# Substitutions in a nanobody against a DRBM domain-containing protein

The target is a DRBM domain-containing protein from Euteleostomi.

Target sequence: MNPISRLAQIQQAKKEKEPEYLLLSERGMPRRREFIMQVKVCGEVATGTGPNKKVAKRNAAEAMLLQLGYKASTCPQSPTEVITHYNPSLKYITPL

Starting nanobody, numbered sequentially along the chain: QVQLQESGGGLVQAGGSLRLSCTYSGQDSDMIGIGWFRQAPGKERETVATIYEGENGIQYADAVKGRFTISRDNAKDTVYLEMNSLKPEDTAVYYCASLGVEYHRVRVNNWGQGTQVTVSS

All structures and binding effects described here are computed predictions, not measurements.

## Trial 1: G57→A

Binder G57, in CDR2, only grazes target L22. In the G57→A variant, the predicted hold on the target is stronger, and the substitution is kept. The new methyl group packs against L22, which probably explains the gain, although binder Y52 loses its own contact with that leucine.

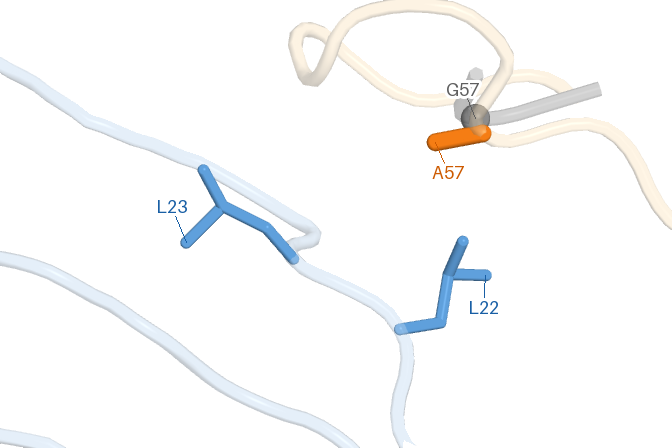
G57→A beside target L22 and L23, with the old residue gray, the new one orange and the target's residues blue. The close-ups each come from a single predicted structure, whose polar contacts are dashed; the text goes by what most predictions agree on, which may be fewer bonds.

## Trial 2: Y52→I/E53→Y/Q59→Y/V106→F

In CDR2, Y52 rests on target L24, E53 bonds to target L24, S25 and R27, and Q59 meets target L22, Q38 and L96. In CDR3, V106 pairs its backbone with target I93. This form is predicted to perform far worse than the running best. No reliable binding arrangement emerges, and the loss cannot be assigned to any one substitution.

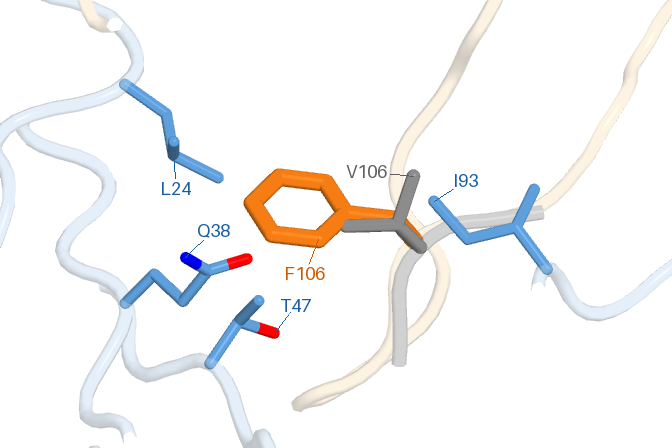
V106→F in superposition, with target L24, Q38, T47 and I93.

## Trial 3: Y52→M

Binder Y52, lying against target L24, now changes alone. Y52→M severely impairs predicted binding, leaving no well-defined complex. Methionine is hydrophobic but flexible, so the position may need the breadth and rigidity of a ring.

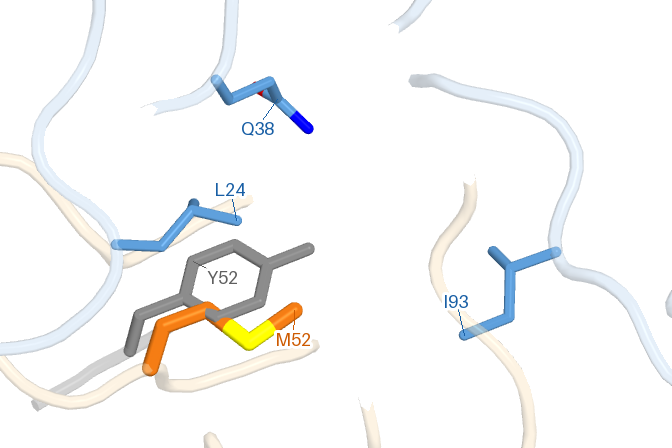
Y52→M with target L24, Q38 and I93.

## Trial 4: I32→Q

Binder I32, in CDR1, covers L24 and S25 on a target strand. In the I32→Q variant, the modelled hold is far weaker. The binder cannot be placed with confidence, plausibly because a polar amide is costly to bury against leucine.

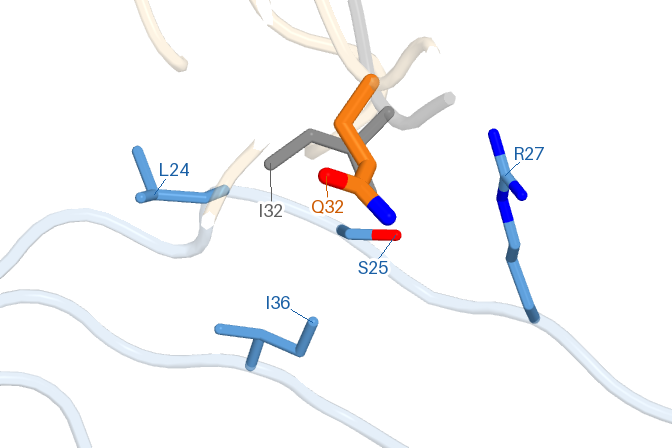
I32→Q with target L24, S25, R27 and I36.

## Trial 5: E102→Y

Binder E102, in CDR3, forms a salt bridge with target K91. The E102→Y form is predicted to outperform the running best and replaces it. Tyrosine lies against target L90, and its backbone hydrogen-bonds to target Y92. Binder R107 also parts from the like-charged target K91, so both new packing and reduced repulsion may contribute.

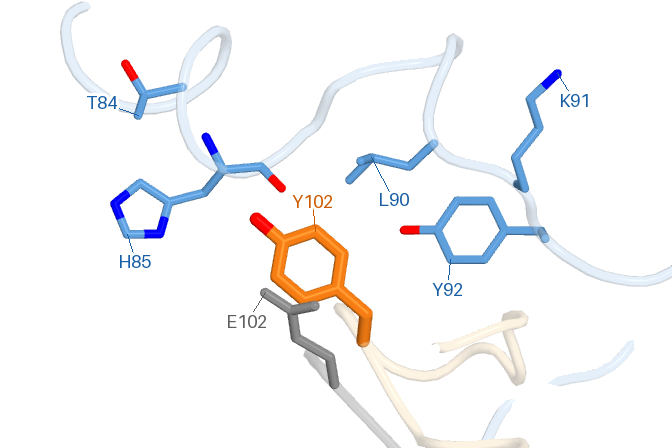
E102→Y near target L90, K91 and Y92.

## Trial 6: Y102→T/V108→L

Binder Y102 touches target L90 and Y92, while V108, also in CDR3, pairs its backbone with target K91. Together, the substitutions impair predicted binding and are dropped. L108 adds packing against target K91 and Y92, but T102 scarcely reaches the target, and binder framework residues F37 and T47 lose contacts with target I93 and T94. These losses seem to outweigh the gains.

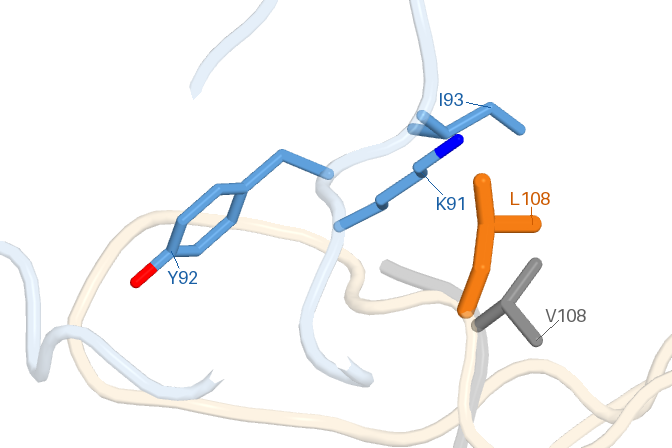
V108→L beside target K91, Y92 and I93.

## Trial 7: R105→F

Binder R105, in CDR3, leans on target Y92. In the R105→F variant, the computed hold is much weaker, with no dependable placement on the target. Arginine can lay its positive charge against an aromatic ring and donate hydrogen bonds, and phenylalanine's inability to do either may be the cause.

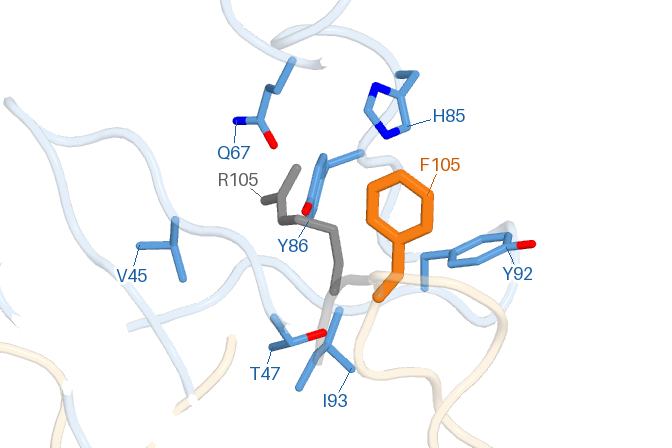
R105→F with target T47, Y86 and Y92 among its neighbours.

## Trial 8: G54→A

Binder G54, in CDR2, shares a backbone hydrogen bond with target L24. The G54→A form performs better than the running best in the prediction and is carried forward. Alanine keeps the bond and adds packing against target L23 and L24, apparently filling a small space without forcing the backbones apart.

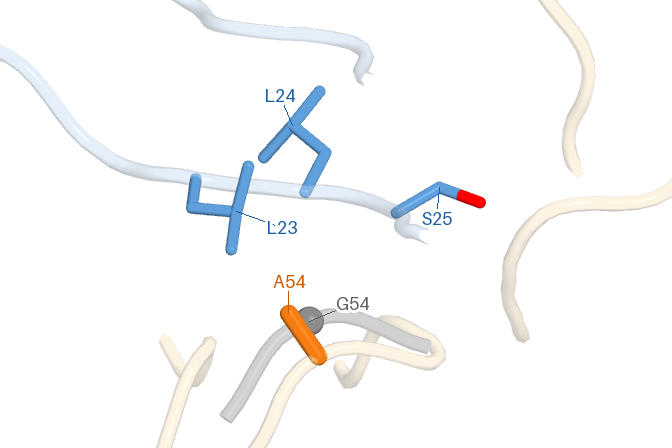
G54→A beside target L23, L24 and S25.

## Trial 9: D30→S

Binder D30, in CDR1, just brushes target R27. D30→S has essentially no effect on predicted binding and is not adopted. Serine makes equally slight contact, suggesting that the negative charge contributes little despite the nearby arginine.

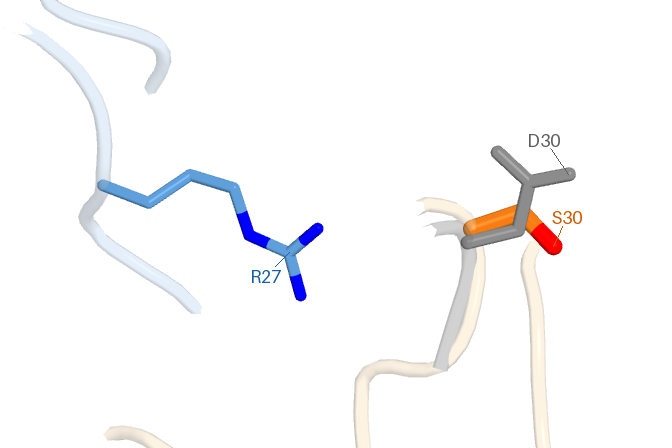
D30→S near target R27.

## Trial 10: A54→R/A57→D

Binder A54 fits against target L23 and L24, while A57 now skims target L22 and L23. In the double variant, the predicted hold is far weaker, and no convincing complex forms. Charges beside these leucines are probably unfavorable, as is arginine's bulk, but the two substitutions' effects cannot be separated.

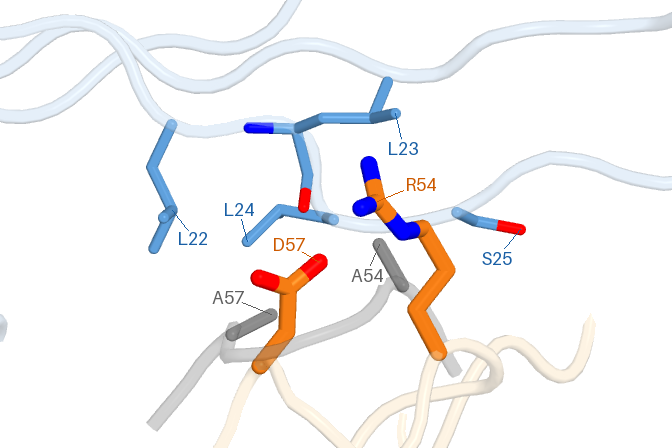
A54→R/A57→D along target L22 through S25.

## Trial 11: E53→S/A54→G/Y102→E/N109→D

Binder E53 forms a salt bridge with target R27, A54 contacts target L23 and L24, and Y102 contacts target L90 and Y92. N109, in CDR3, has no lasting partner. This form is expected to perform far worse than the running best. The R27 bridge and the alanine's packing vanish, while D109 stays unengaged. E102 regains its bridge to target K91, which apparently cannot compensate.

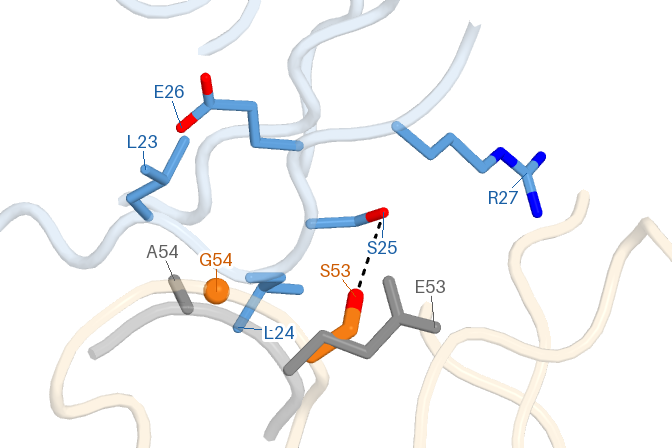
E53→S/A54→G along target L23 through R27.

## Trial 12: L99→Y/Y102→I/R105→T/R107→G

In CDR3, L99 grazes target I93, while Y102, R105 and R107 gather around target Y92, with R105 also bonding to target Y86. The combined substitutions greatly impair modelled binding. The new residues make glancing contact at most, the binder shifts, and its H104 loses backbone pairing with target T47. The original side chains may jointly hold the loop in register.

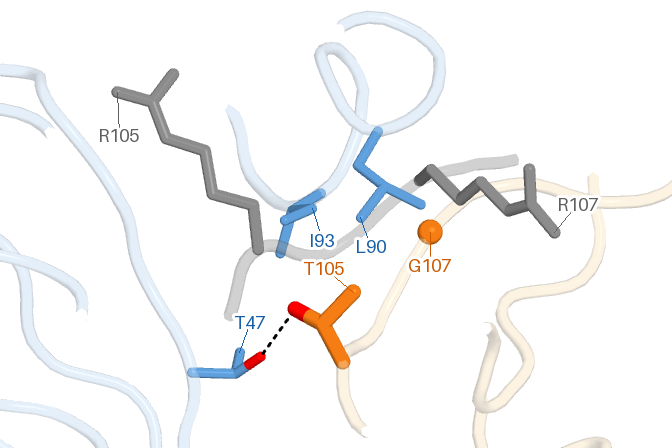
R105→T/R107→G in superposition, with target T47, L90 and I93.

## Trial 13: V108→P

Binder V108 now lies only lightly against target K91 and I93. In the V108→P variant, the predicted hold is about the same, so valine stays. Proline grazes target Y92, which loses its contacts with binder Y102 and R107. Those contacts therefore seem dispensable here.

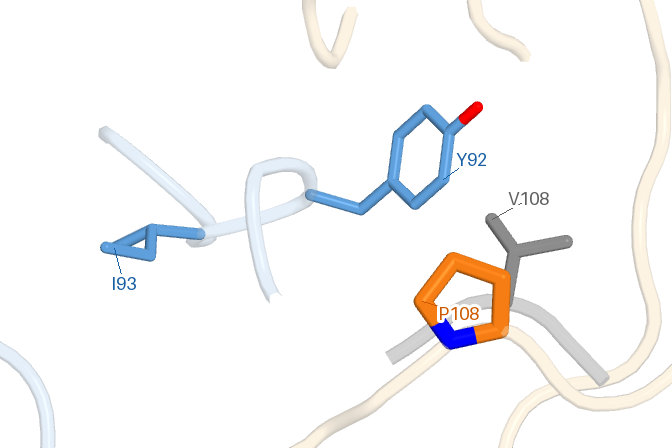
V108→P near target Y92 and I93.

## Trial 14: A54→L

Binder A54 combines side-chain packing with a backbone bond to target L24. The A54→L form is predicted to perform far worse than the running best. Leucine reaches target L23, L24 and S25, but the backbone bond disappears and binder I32 leaves L24. The space apparently accepts a methyl group, whereas a large side chain pries the backbones apart.

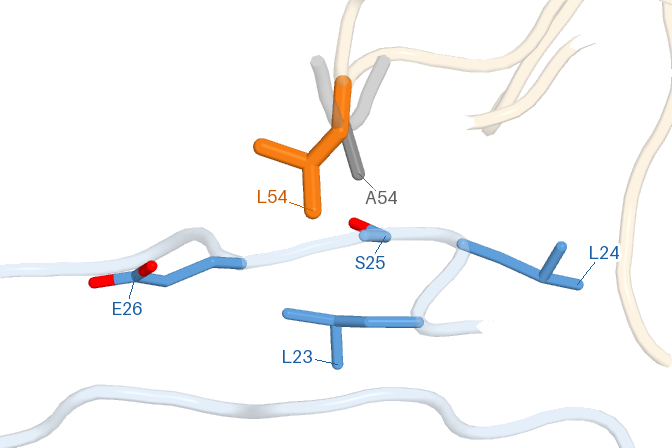
A54→L along target L23 through E26.

## Trial 15: D30→S/Q59→L/G100→S/V108→P

Binder Q59 rests on target L22 and L96 and hydrogen-bonds to target Q38. Binder D30 and V108 make marginal contact, and G100, in CDR3, makes none that lasts. The combination improves predicted binding, and all four substitutions are kept.

L59 loses the hydrogen bond but offers both leucines a nonpolar partner. Binder W111 gains contact with target I93, while Y102 and V106 lose backbone bonds. Since D30→S and V108→P are each neutral alone, L59 is a plausible contributor, though S100 or a joint effect cannot be excluded.

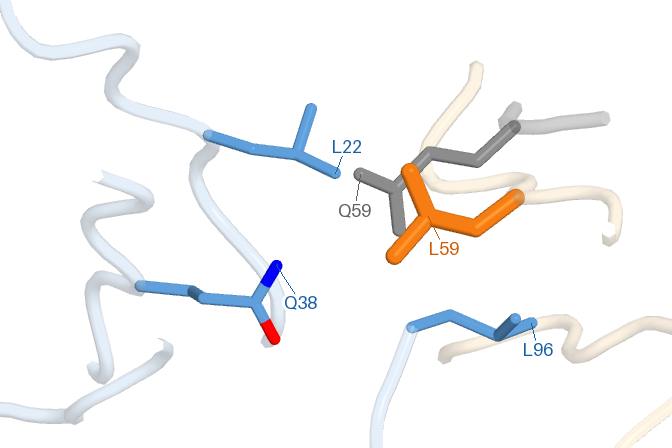
Q59→L with target L22, Q38 and L96.

## Trial 16: N56→D

Binder N56, in CDR2, hardly reaches target L22. In the N56→D variant, the computed hold is essentially unchanged, and asparagine remains. Aspartate makes no persistent contact, so its charge probably stays in solvent.

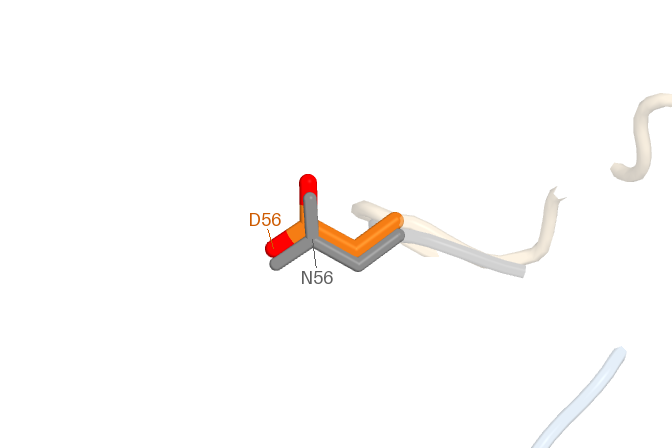
N56→D, with no target residue near enough to be drawn.

## Trial 17: Y102→E

Binder Y102 no longer has a steady partner on the target. The Y102→E form is predicted to perform on a par with the running best, which keeps tyrosine. Glutamate is likewise unengaged, suggesting that tyrosine's earlier advantage depends on contacts the loop has since given up.

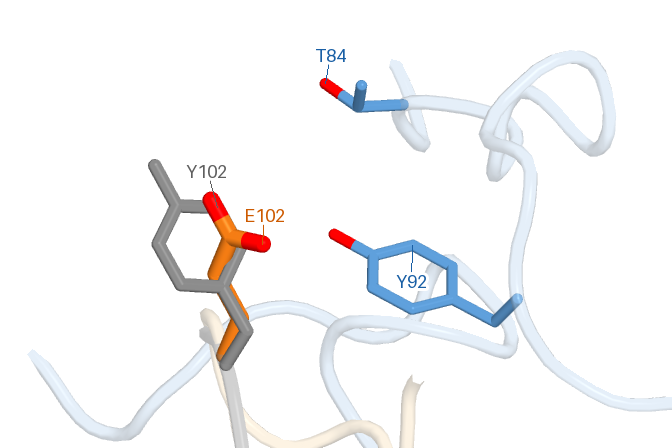
Y102→E with target T84 and Y92.

## Trial 18: S30→Y/A57→M/L59→I/R107→H

Binder L59 lies against target L22 and L96, A57 skims target L22 through L24, R107 grazes target L90, and S30 is free. These substitutions sharply impair predicted binding. Yet I59 keeps both partners, M57 meets target L22, H107 engages target K91 and Y92, and Y30 brushes target R27. The contacts do not explain the loss.

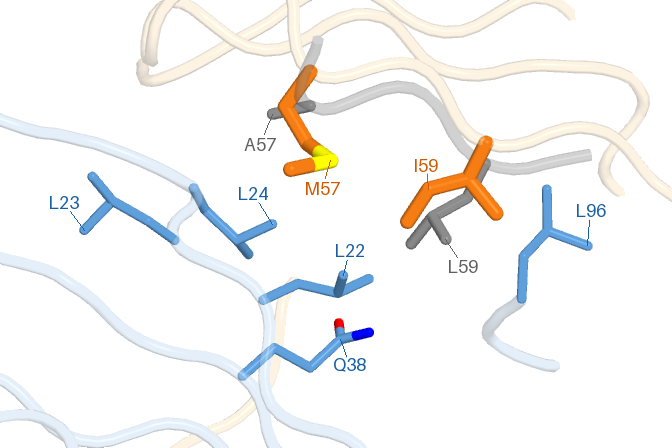
A57→M/L59→I with target L22, L23, L24, Q38 and L96.

## Trial 19: S29→T/V101→N

Binder S29, in CDR1, bonds through its backbone to target R27, and V101, in CDR3, rests on target I36. In the double variant, the predicted hold is stronger, and both substitutions are kept. Both contacts survive, while N101 and the backbone of binder R105 gain hydrogen bonds to target T47. These bonds may explain the gain, although neither substitution is tested alone.

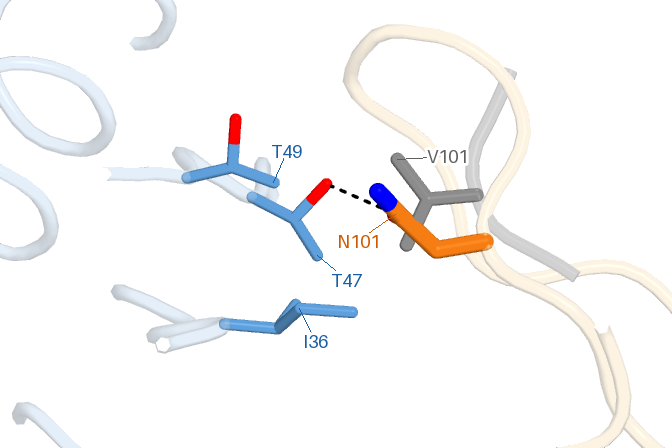
V101→N beside target I36, T47 and T49.

## The resulting design

The overall best carries S29→T/D30→S/G54→A/G57→A/Q59→L/G100→S/V101→N/E102→Y/V108→P. It is predicted to bind far better than the starting nanobody, through a confidently modelled interface.

Final sequence: QVQLQESGGGLVQAGGSLRLSCTYSGQDTSMIGIGWFRQAPGKERETVATIYEAENAILYADAVKGRFTISRDNAKDTVYLEMNSLKPEDTAVYYCASLSNYYHRVRPNNWGQGTQVTVSS

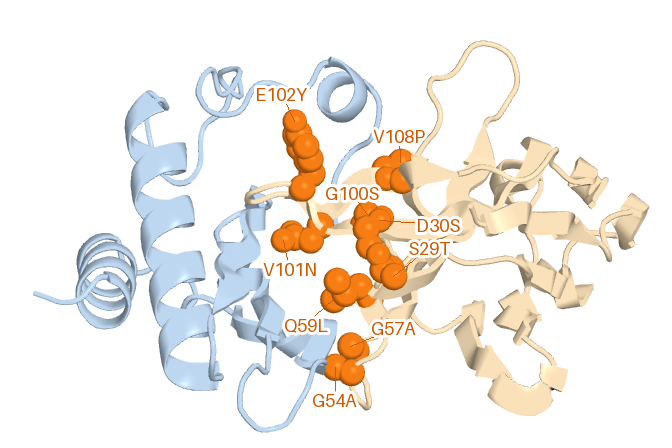
The final complex, with the target pale blue, the binder pale orange and the side chains that differ from the start as orange spheres.

## What this target wants from a binder

The predictions favor backbone pairing with two target strands: binder positions 53 and 54 with target L24, and binder H104 with target T47. Around target L22 through L24, they favor closely fitted, largely nonpolar side chains: isoleucine at binder position 32, tyrosine at 52 and alanine at 54 and 57. Arginine is preferred over phenylalanine at 105. Evidence from combined substitutions also supports glutamate at 53 facing target R27, leucine at 59 against target L22, and asparagine at 101 bonding to target T47.

The predictions disfavor bulk at binder position 54, a polar amide at 32, loss of the ring at 52, charges at 54 and 57 together, and wholesale replacement of the CDR3 side chains around target Y92. Positions 30, 56 and 108 tolerate some change, and tyrosine at 102 appears to help only while it reaches the target.